# An antibody Fv against a bacterial TPR domain

## The covered surface

The binder covered a patch of helices and connecting loops on which lysines and glutamates lay among hydrophobic side chains. This surface belonged to a TPR domain-containing protein from Nitrosomonadales, annotated as an ancillary SecYEG translocon subunit/cell division coordinator CpoB, of which the sequence may represent one domain. All structures, and every gain, loss or lack of change in binding, were computed rather than measured.

Target: MSAIASLQLANILAEEKNYEAALKLLEAPHDAGFEGLFSDLKGDVLVALGKKAEAKTAYENALLKLDMDGKYRSLTQQKLEALG

Starting Fv: VH: QVQLTESGPGLVAPSQSLSITCTVSGFSDIYYADHWVRQPPGKGLEWLVVILVDDAKFYNSALKSRLSISKDNSKSQVFLKMNSLQTDDTAMYYCARRDDELYWGQGTTLTVSS VL: DIELTQSPATLSVTPGDSVSLSCRASQSVSKYLHWYQQKSHESPRLLIKYASELESGIPSRFSGSGSGTDFTLSINSVETEDFGMYFCQQDYGAKLTFGGGTKLEIK

Predicted complex (target, then binder):
Amino acid sequence: MSAIASLQLANILAEEKNYEAALKLLEAPHDAGFEGLFSDLKGDVLVALGKKAEAKTAYENALLKLDMDGKYRSLTQQKLEALG
Amino acid sequence: QVQLTESGPGLVAPSQSLSITCTVSGFSDIYYADHWVRQPPGKGLEWLVVILVDDAKFYNSALKSRLSISKDNSKSQVFLKMNSLQTDDTAMYYCARRDDELYWGQGTTLTVSS
Amino acid sequence: DIELTQSPATLSVTPGDSVSLSCRASQSVSKYLHWYQQKSHESPRLLIKYASELESGIPSRFSGSGSGTDFTLSINSVETEDFGMYFCQQDYGAKLTFGGGTKLEIK
């Protein structure tokens, strides 16, 4: 399955509140070029699970990997800051 | 200090329903999950149900038809309801809150006896 | 659902012995495996979190190792206060699972 298809499926699973399946998919091997987006969605899932410290780590990793001038980096930064 | 306190009926007849309240104090974060866990006398721990901050609920598969969970955030309370009680539902019932650690209440004993 | 299998069910030892307790998960739980001690009539007491992190206030004779599906709790030089029940617990997703426990008892 392509990284884009896996990311879309993980997002659907998270929207359906199937957090365990989403997390398992997001932790599976994927194209390194998509690590930023995978880590960002992983952070969202971890927040829903109440895992604040691990969500913070996931968002920090996402910020290291996301395109510096992309809109997703700014949103990820805001989500990280909201954790405190 | 995080404190969780369970309040329940103590003794219930078979076929009736259990209602237990968990009251949480000393917790200020908004990122957590609330669980119910039971322990029959002399036996291991059995997870029952969780409610997440977004109101998602997940149940022990074997008990799902008899369980419900709800919460009142304004009172910092979590509620367990369990229907169709039988004598093998006799146990210590704990609430537990998970953030990065799992905080346990002291538990409340339920005895199901005729 | 994820099942946790603990072995052995009972360990009979003399104070001063070193022991290892096993916990096996039916599928990977990554590092989301925690160890508890429970004495009679008490709530569980956290010993090890995230497979290997010693909880504050727990003696350093306790240690944890493993990841994925196979986990070990080690107690180096058992003391008389260590006798009791030991449980592993996973929280990979939203659900919790507990192992059946290992009873540590005096020989």

Numbering is sequential along each chain and follows no antibody scheme. Binder residues are marked VH or VL, and unmarked residues belong to the target. Each variant was built from and compared with the reference, the best design up to that point.

## The heavy-chain loops and their surroundings

If VH Y32H and R98M were made together, the binder was predicted to bind better. VH Arg98, in CDR-H3, had placed its positive charge beside Lys51, whereas methionine packed against Gly50 and Lys51 without that repulsion. VH residue 32 only grazed Gly50 in either form. Two hydrogen bonds were lost elsewhere, while new ones joined VH Tyr31 and VH Val53 to the backbones of Ala82 and Ala48. Relief of repulsion was a plausible cause, although neither substitution was tested alone. This variant became the reference.

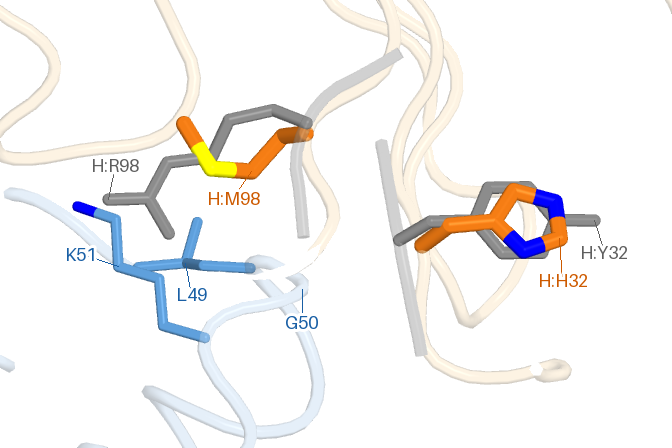
VH R98M and Y32H near Gly50 and Lys51, with old side chains in gray, new ones in orange and target residues in blue. Only one of the repeated predictions is pictured each time, with dashes for its possible hydrogen bonds; the text follows the consensus of the predictions, so the two can differ.

When VH V53Y was introduced into CDR-H2, predicted binding was essentially unchanged. Valine had packed against Ala48 and formed a backbone hydrogen bond with it. Tyrosine extended the packing to Val47 but lost that bond, and other gains and losses appeared to cancel. Valine was retained.

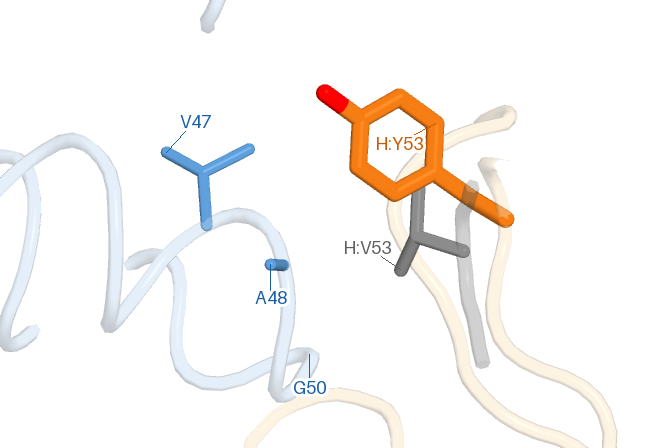
VH V53Y beside Val47 and Ala48.

After VH D54S, the binder was expected to hold the target far more loosely. The aspartate had hydrogen-bonded to Tyr19, and with serine no reliable binding arrangement emerged. A shorter, neutral side chain probably could not replace the carboxylate in this site near Lys17.

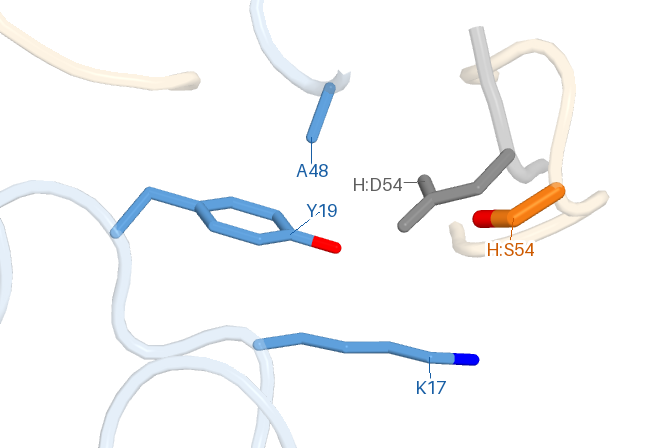
VH D54S with Lys17 and Tyr19.

Per the model, binding fell steeply with VH D54Y and D100E. Besides the bond from VH Asp54 to Tyr19, the reference had VH Asp100 hydrogen-bonded to the backbone at Gly50, Lys52 and Ala53. The variant could not be placed with confidence. Loss of the VH Asp54 carboxylate may again have sufficed, but the two effects were not separated.

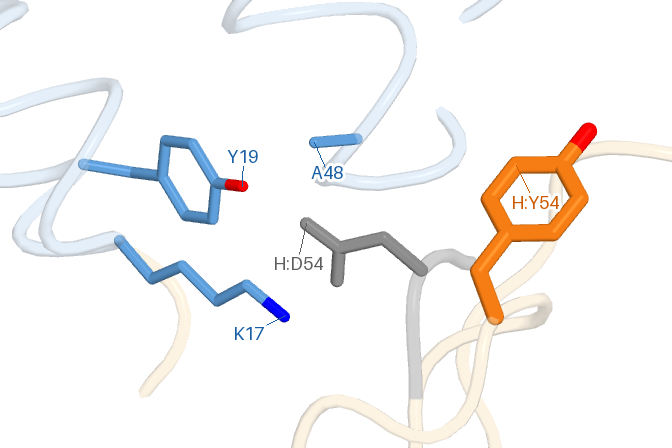
VH D54Y overlaid on the reference pose near Lys17 and Tyr19.

If VH A56Y was combined with VL K31N, predicted binding was far worse. Tyrosine packed against Lys17, as alanine had, and VH Asp54 gained a salt bridge to that lysine. In CDR-L1, however, asparagine gave up the salt bridge from VL Lys31 to Glu54 and found no stable replacement. Either the lost charge or the added bulk could have been responsible.

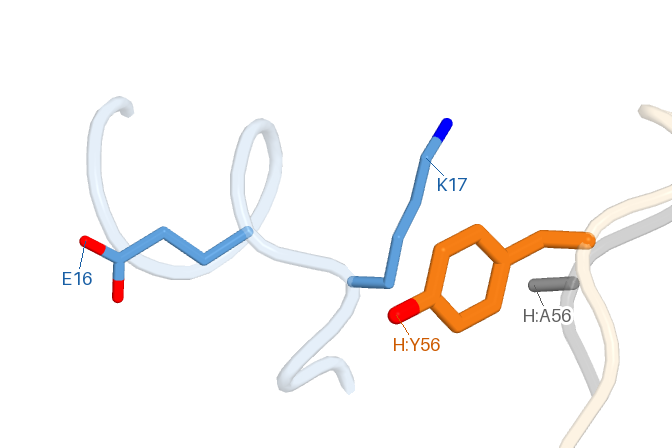
VH A56Y beside Glu16 and Lys17.

When VH D100F and VL Y92L were introduced, modelled binding was greatly weakened. Phenylalanine still packed against Lys52 and Ala53 but lacked the backbone bonds made by aspartate. VL Tyr92, in CDR-L3, had lain along Glu20, Leu23, Lys24 and Glu27, hydrogen-bonding to the last, whereas leucine only brushed Leu23 and Lys51. Two polar anchors were thus removed at once.

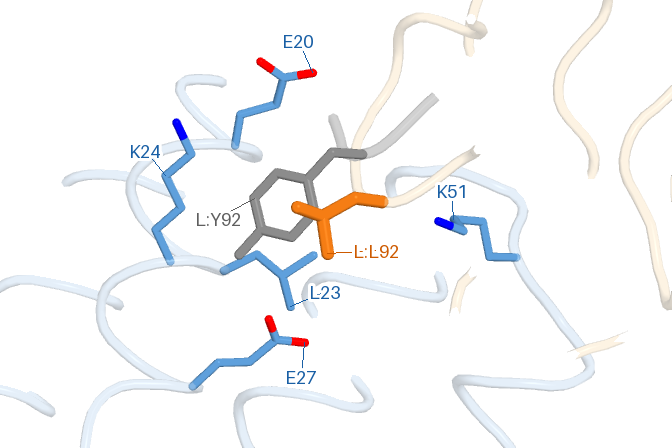
VL Y92L with Glu20, Leu23, Lys24, Glu27 and Lys51.

After VH F58I, the binder was predicted to hold the target more tightly, and this variant became the reference. Isoleucine made less contact with Lys17 than phenylalanine had, while VH Asp54 formed a salt bridge with Lys17 and VH Val53 reached Val47. The smaller side chain may have given the lysine room to pair, although the same bridge had appeared in poorer variants.

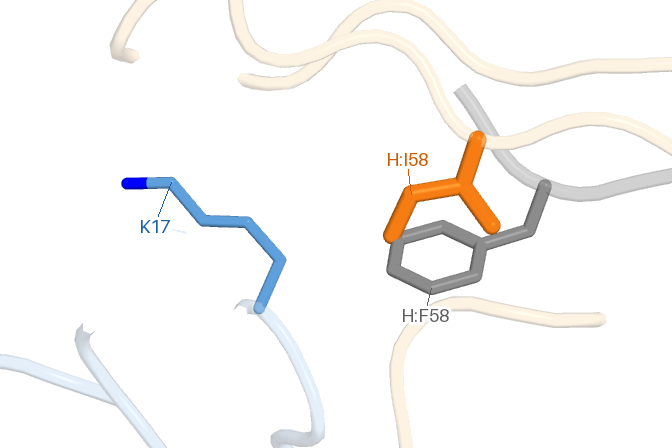
VH F58I beside Lys17.

## The central loop and its flanking helices

Per the model, binding dropped sharply with VL S28G and G93A. Glycine lost the backbone hydrogen bond between VL Ser28 and Lys24. VL residue 93 remained marginal, its faint contacts shifting from Glu20 and Leu49 to Leu23 and Lys51, and VH Tyr31 lost its hold on Lys52 and Ala82. Adding one glycine and removing another may have altered the loop conformations.

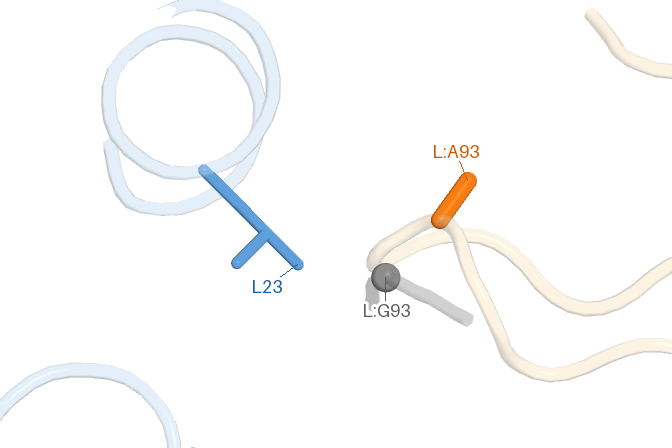
VL G93A near Leu23, with the reference binder overlaid on the variant's pose.

If VH D100E was paired with VL Y92Q, the binder was predicted to bind far worse. Glutamate preserved the contacts of aspartate with Gly50, Lys52 and Ala53. Glutamine, by contrast, lost the tyrosine's broad packing and its hydrogen bonds to Glu27 and the Lys24 backbone. The contacts therefore implicated VL Y92Q, suggesting that polarity without a ring was insufficient.

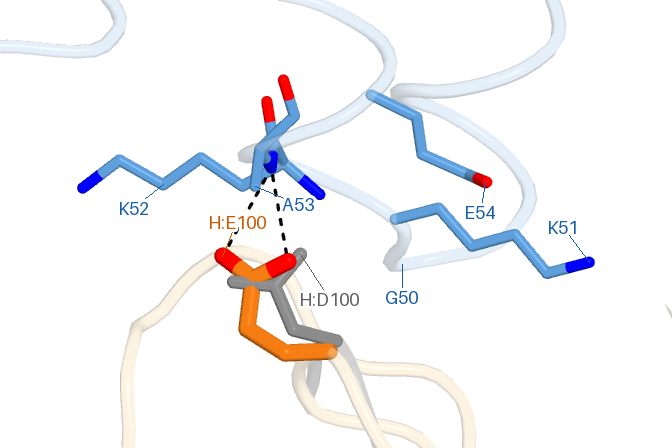
VH D100E along the segment from Gly50 to Glu54.

When VH L52W and M98F were introduced, expected binding was severely weakened. VH Leu52 had packed against Tyr19, and VH Met98 against Gly50 and Lys51. No dependable complex was obtained with the aromatic pair, perhaps because one or both rings were too bulky.

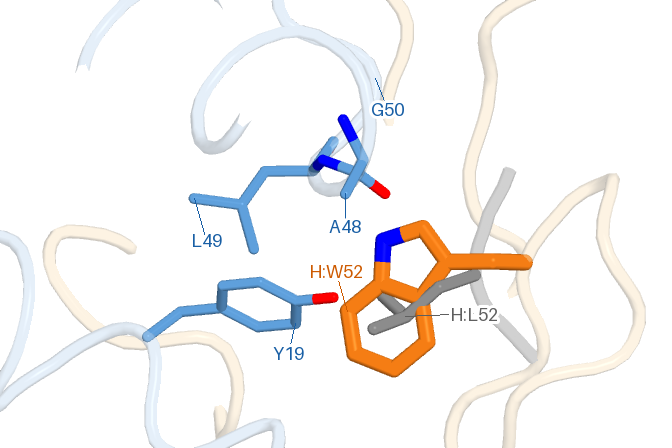
VH L52W overlaid on the reference pose near Tyr19, Ala48 and Leu49.

After VH A56S and D99Q, the modelled binder held the target more tightly, and both substitutions were carried forward. Serine packed against Lys17 as alanine had, and glutamine, like aspartate, only skimmed Gly50. VH Val53 and VH Asp100 even lost some interactions, so the contacts did not explain the gain.

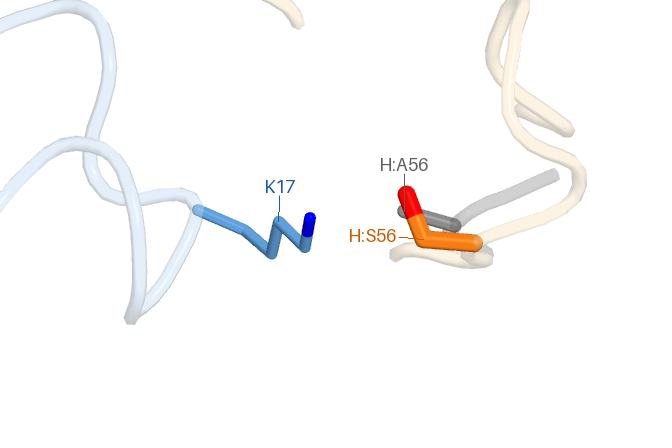
VH A56S beside Lys17.

## The light-chain loops around Lys51

Per the model, binding declined steeply with VH V53L and VL D91T. Leucine lost the valine's packing against Ala48. The backbone hydrogen bond between VL Asp91 and Lys51 gave way to one between threonine and Ser74, as the Fv adopted a different pose. Since VH position 53 had tolerated tyrosine, the light-chain substitution was the likelier cause, though it was not isolated.

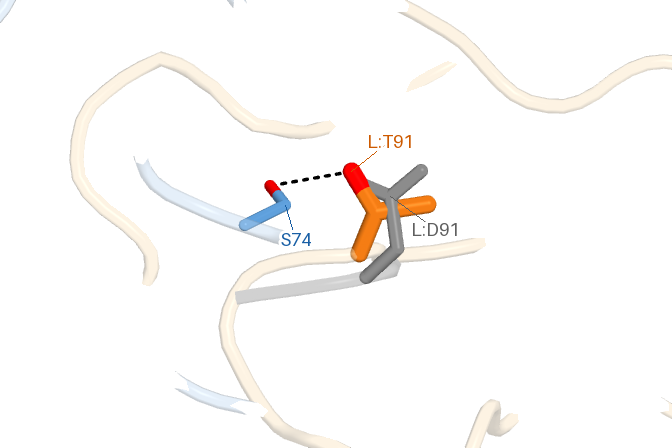
VL D91T near Ser74, with the reference binder overlaid on the variant's pose.

If VL Y32F alone was made, predicted binding was far worse. The tyrosine had packed against Lys51 and Glu54 and hydrogen-bonded to the glutamate. Without the hydroxyl, the Fv settled differently, with phenylalanine against Asp67, Gly70 and Arg73. A purely nonpolar ring apparently suited the original charged site poorly.

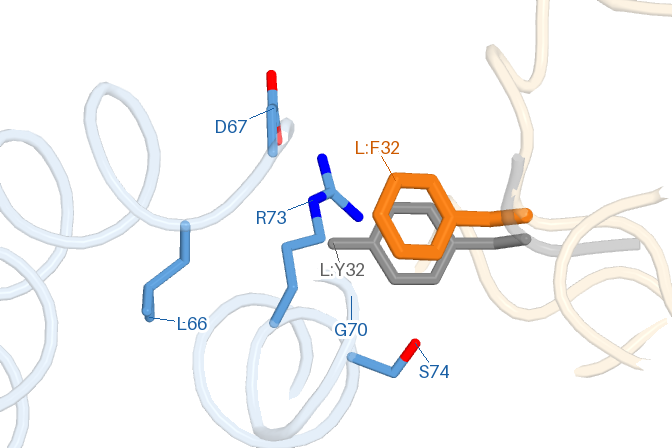
VL Y32F near Asp67, Gly70 and Arg73, with the reference binder overlaid on the variant's pose.

When VL D91N and G93P were introduced, computed binding was greatly weakened and no credible pose remained. VL Asp91 had made its backbone bond with Lys51, while VL Gly93 lightly touched Tyr19, Glu20, Leu23 and Leu49. Asparagine removed a negative charge near the lysine, and proline may have distorted CDR-L3.

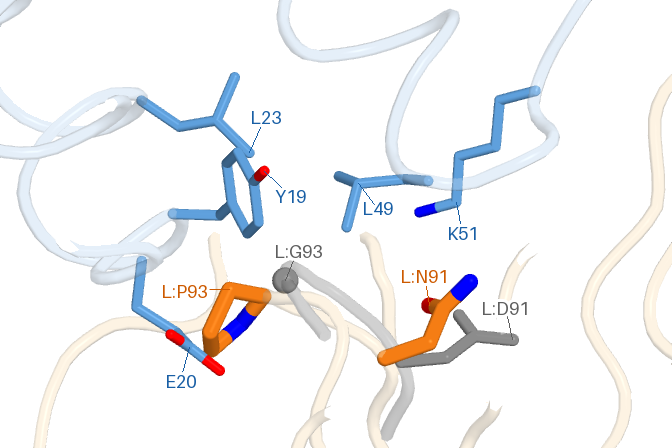
VL D91N and G93P overlaid on the reference pose near Glu20, Leu23 and Lys51.

After VH I58L and VL Y32D, the binder was expected to hold on about as tightly as the reference, which was kept. Leucine packed against Lys17, as isoleucine did in the reference. Aspartate traded the tyrosine's contacts for a salt bridge with Lys51, at the cost of lying near the like-charged Glu54. Set beside VL Y32F, this suggested that polar interaction mattered more here than aromaticity.

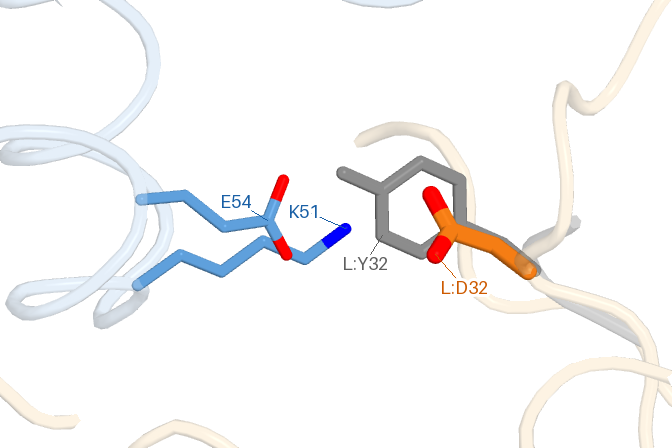
VL Y32D with Lys51 and Glu54.

Per the model, binding fell markedly with VL D91L and A94M. The original residues had made backbone hydrogen bonds with Lys51 and Glu20, respectively, and the variant had no trustworthy pose. Hydrophobic bulk may have been ill suited to these charged neighbors, but the individual contributions were unresolved.

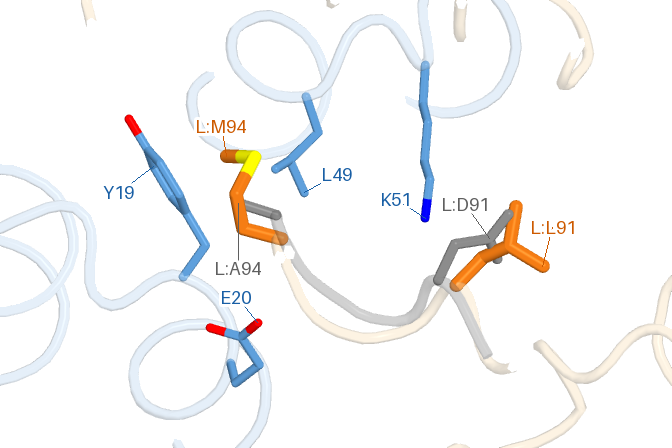
VL D91L and A94M overlaid on the reference pose near Glu20 and Lys51.

## What the surface favored

The best design carried VH Y32H, A56S, F58I, R98M and D99Q with an unchanged VL. Its interface was modelled with confidence, and it was predicted to bind far better than the starting Fv.

Final Fv: VH: QVQLTESGPGLVAPSQSLSITCTVSGFSDIYHADHWVRQPPGKGLEWLVVILVDDSKIYNSALKSRLSISKDNSKSQVFLKMNSLQTDDTAMYYCARMQDELYWGQGTTLTVSS VL: DIELTQSPATLSVTPGDSVSLSCRASQSVSKYLHWYQQKSHESPRLLIKYASELESGIPSRFSGSGSGTDFTLSINSVETEDFGMYFCQQDYGAKLTFGGGTKLEIK

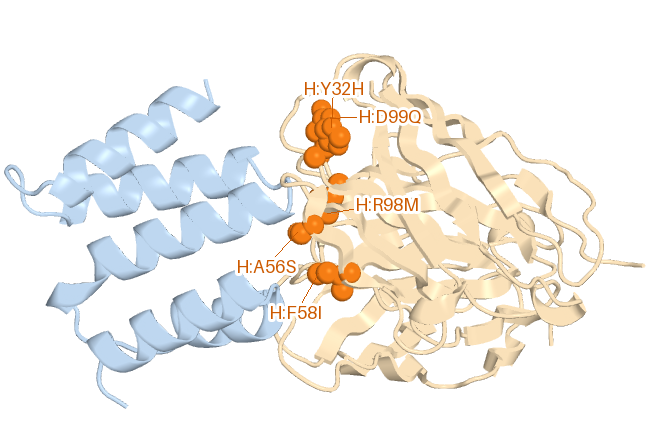
The final complex, with the target in pale blue, the binder in pale orange and substituted side chains as orange spheres.

Around the loop at Gly50 and Lys51, the predictions favored a neutral, flexible side chain at VH 98, a carboxylate at VH 100 to meet the target backbone, and aspartate at VL 91. Near Lys17 and Tyr19, they favored aspartate at VH 54, flanked by leucine at VH 52, a small residue at VH 56 and an aliphatic one at VH 58. Tyrosine at VL 92 covered the helix from Glu20 to Glu27, and VL 32 appeared to need a polar group able to engage Lys51 or Glu54. VH Asp29 paired with Lys52 and VH Tyr31 packed against Val47 and Leu83, although neither was varied.

The predictions argued most directly against removing the VH Asp54 carboxylate or placing phenylalanine at VL 32. With less certainty, because the substitutions came in pairs, they also disfavored positive charge beside Lys51, large rings at VH 52, 56 or 98, loss of VL Lys31, and replacement of VL Asp91, Tyr92 or Gly93.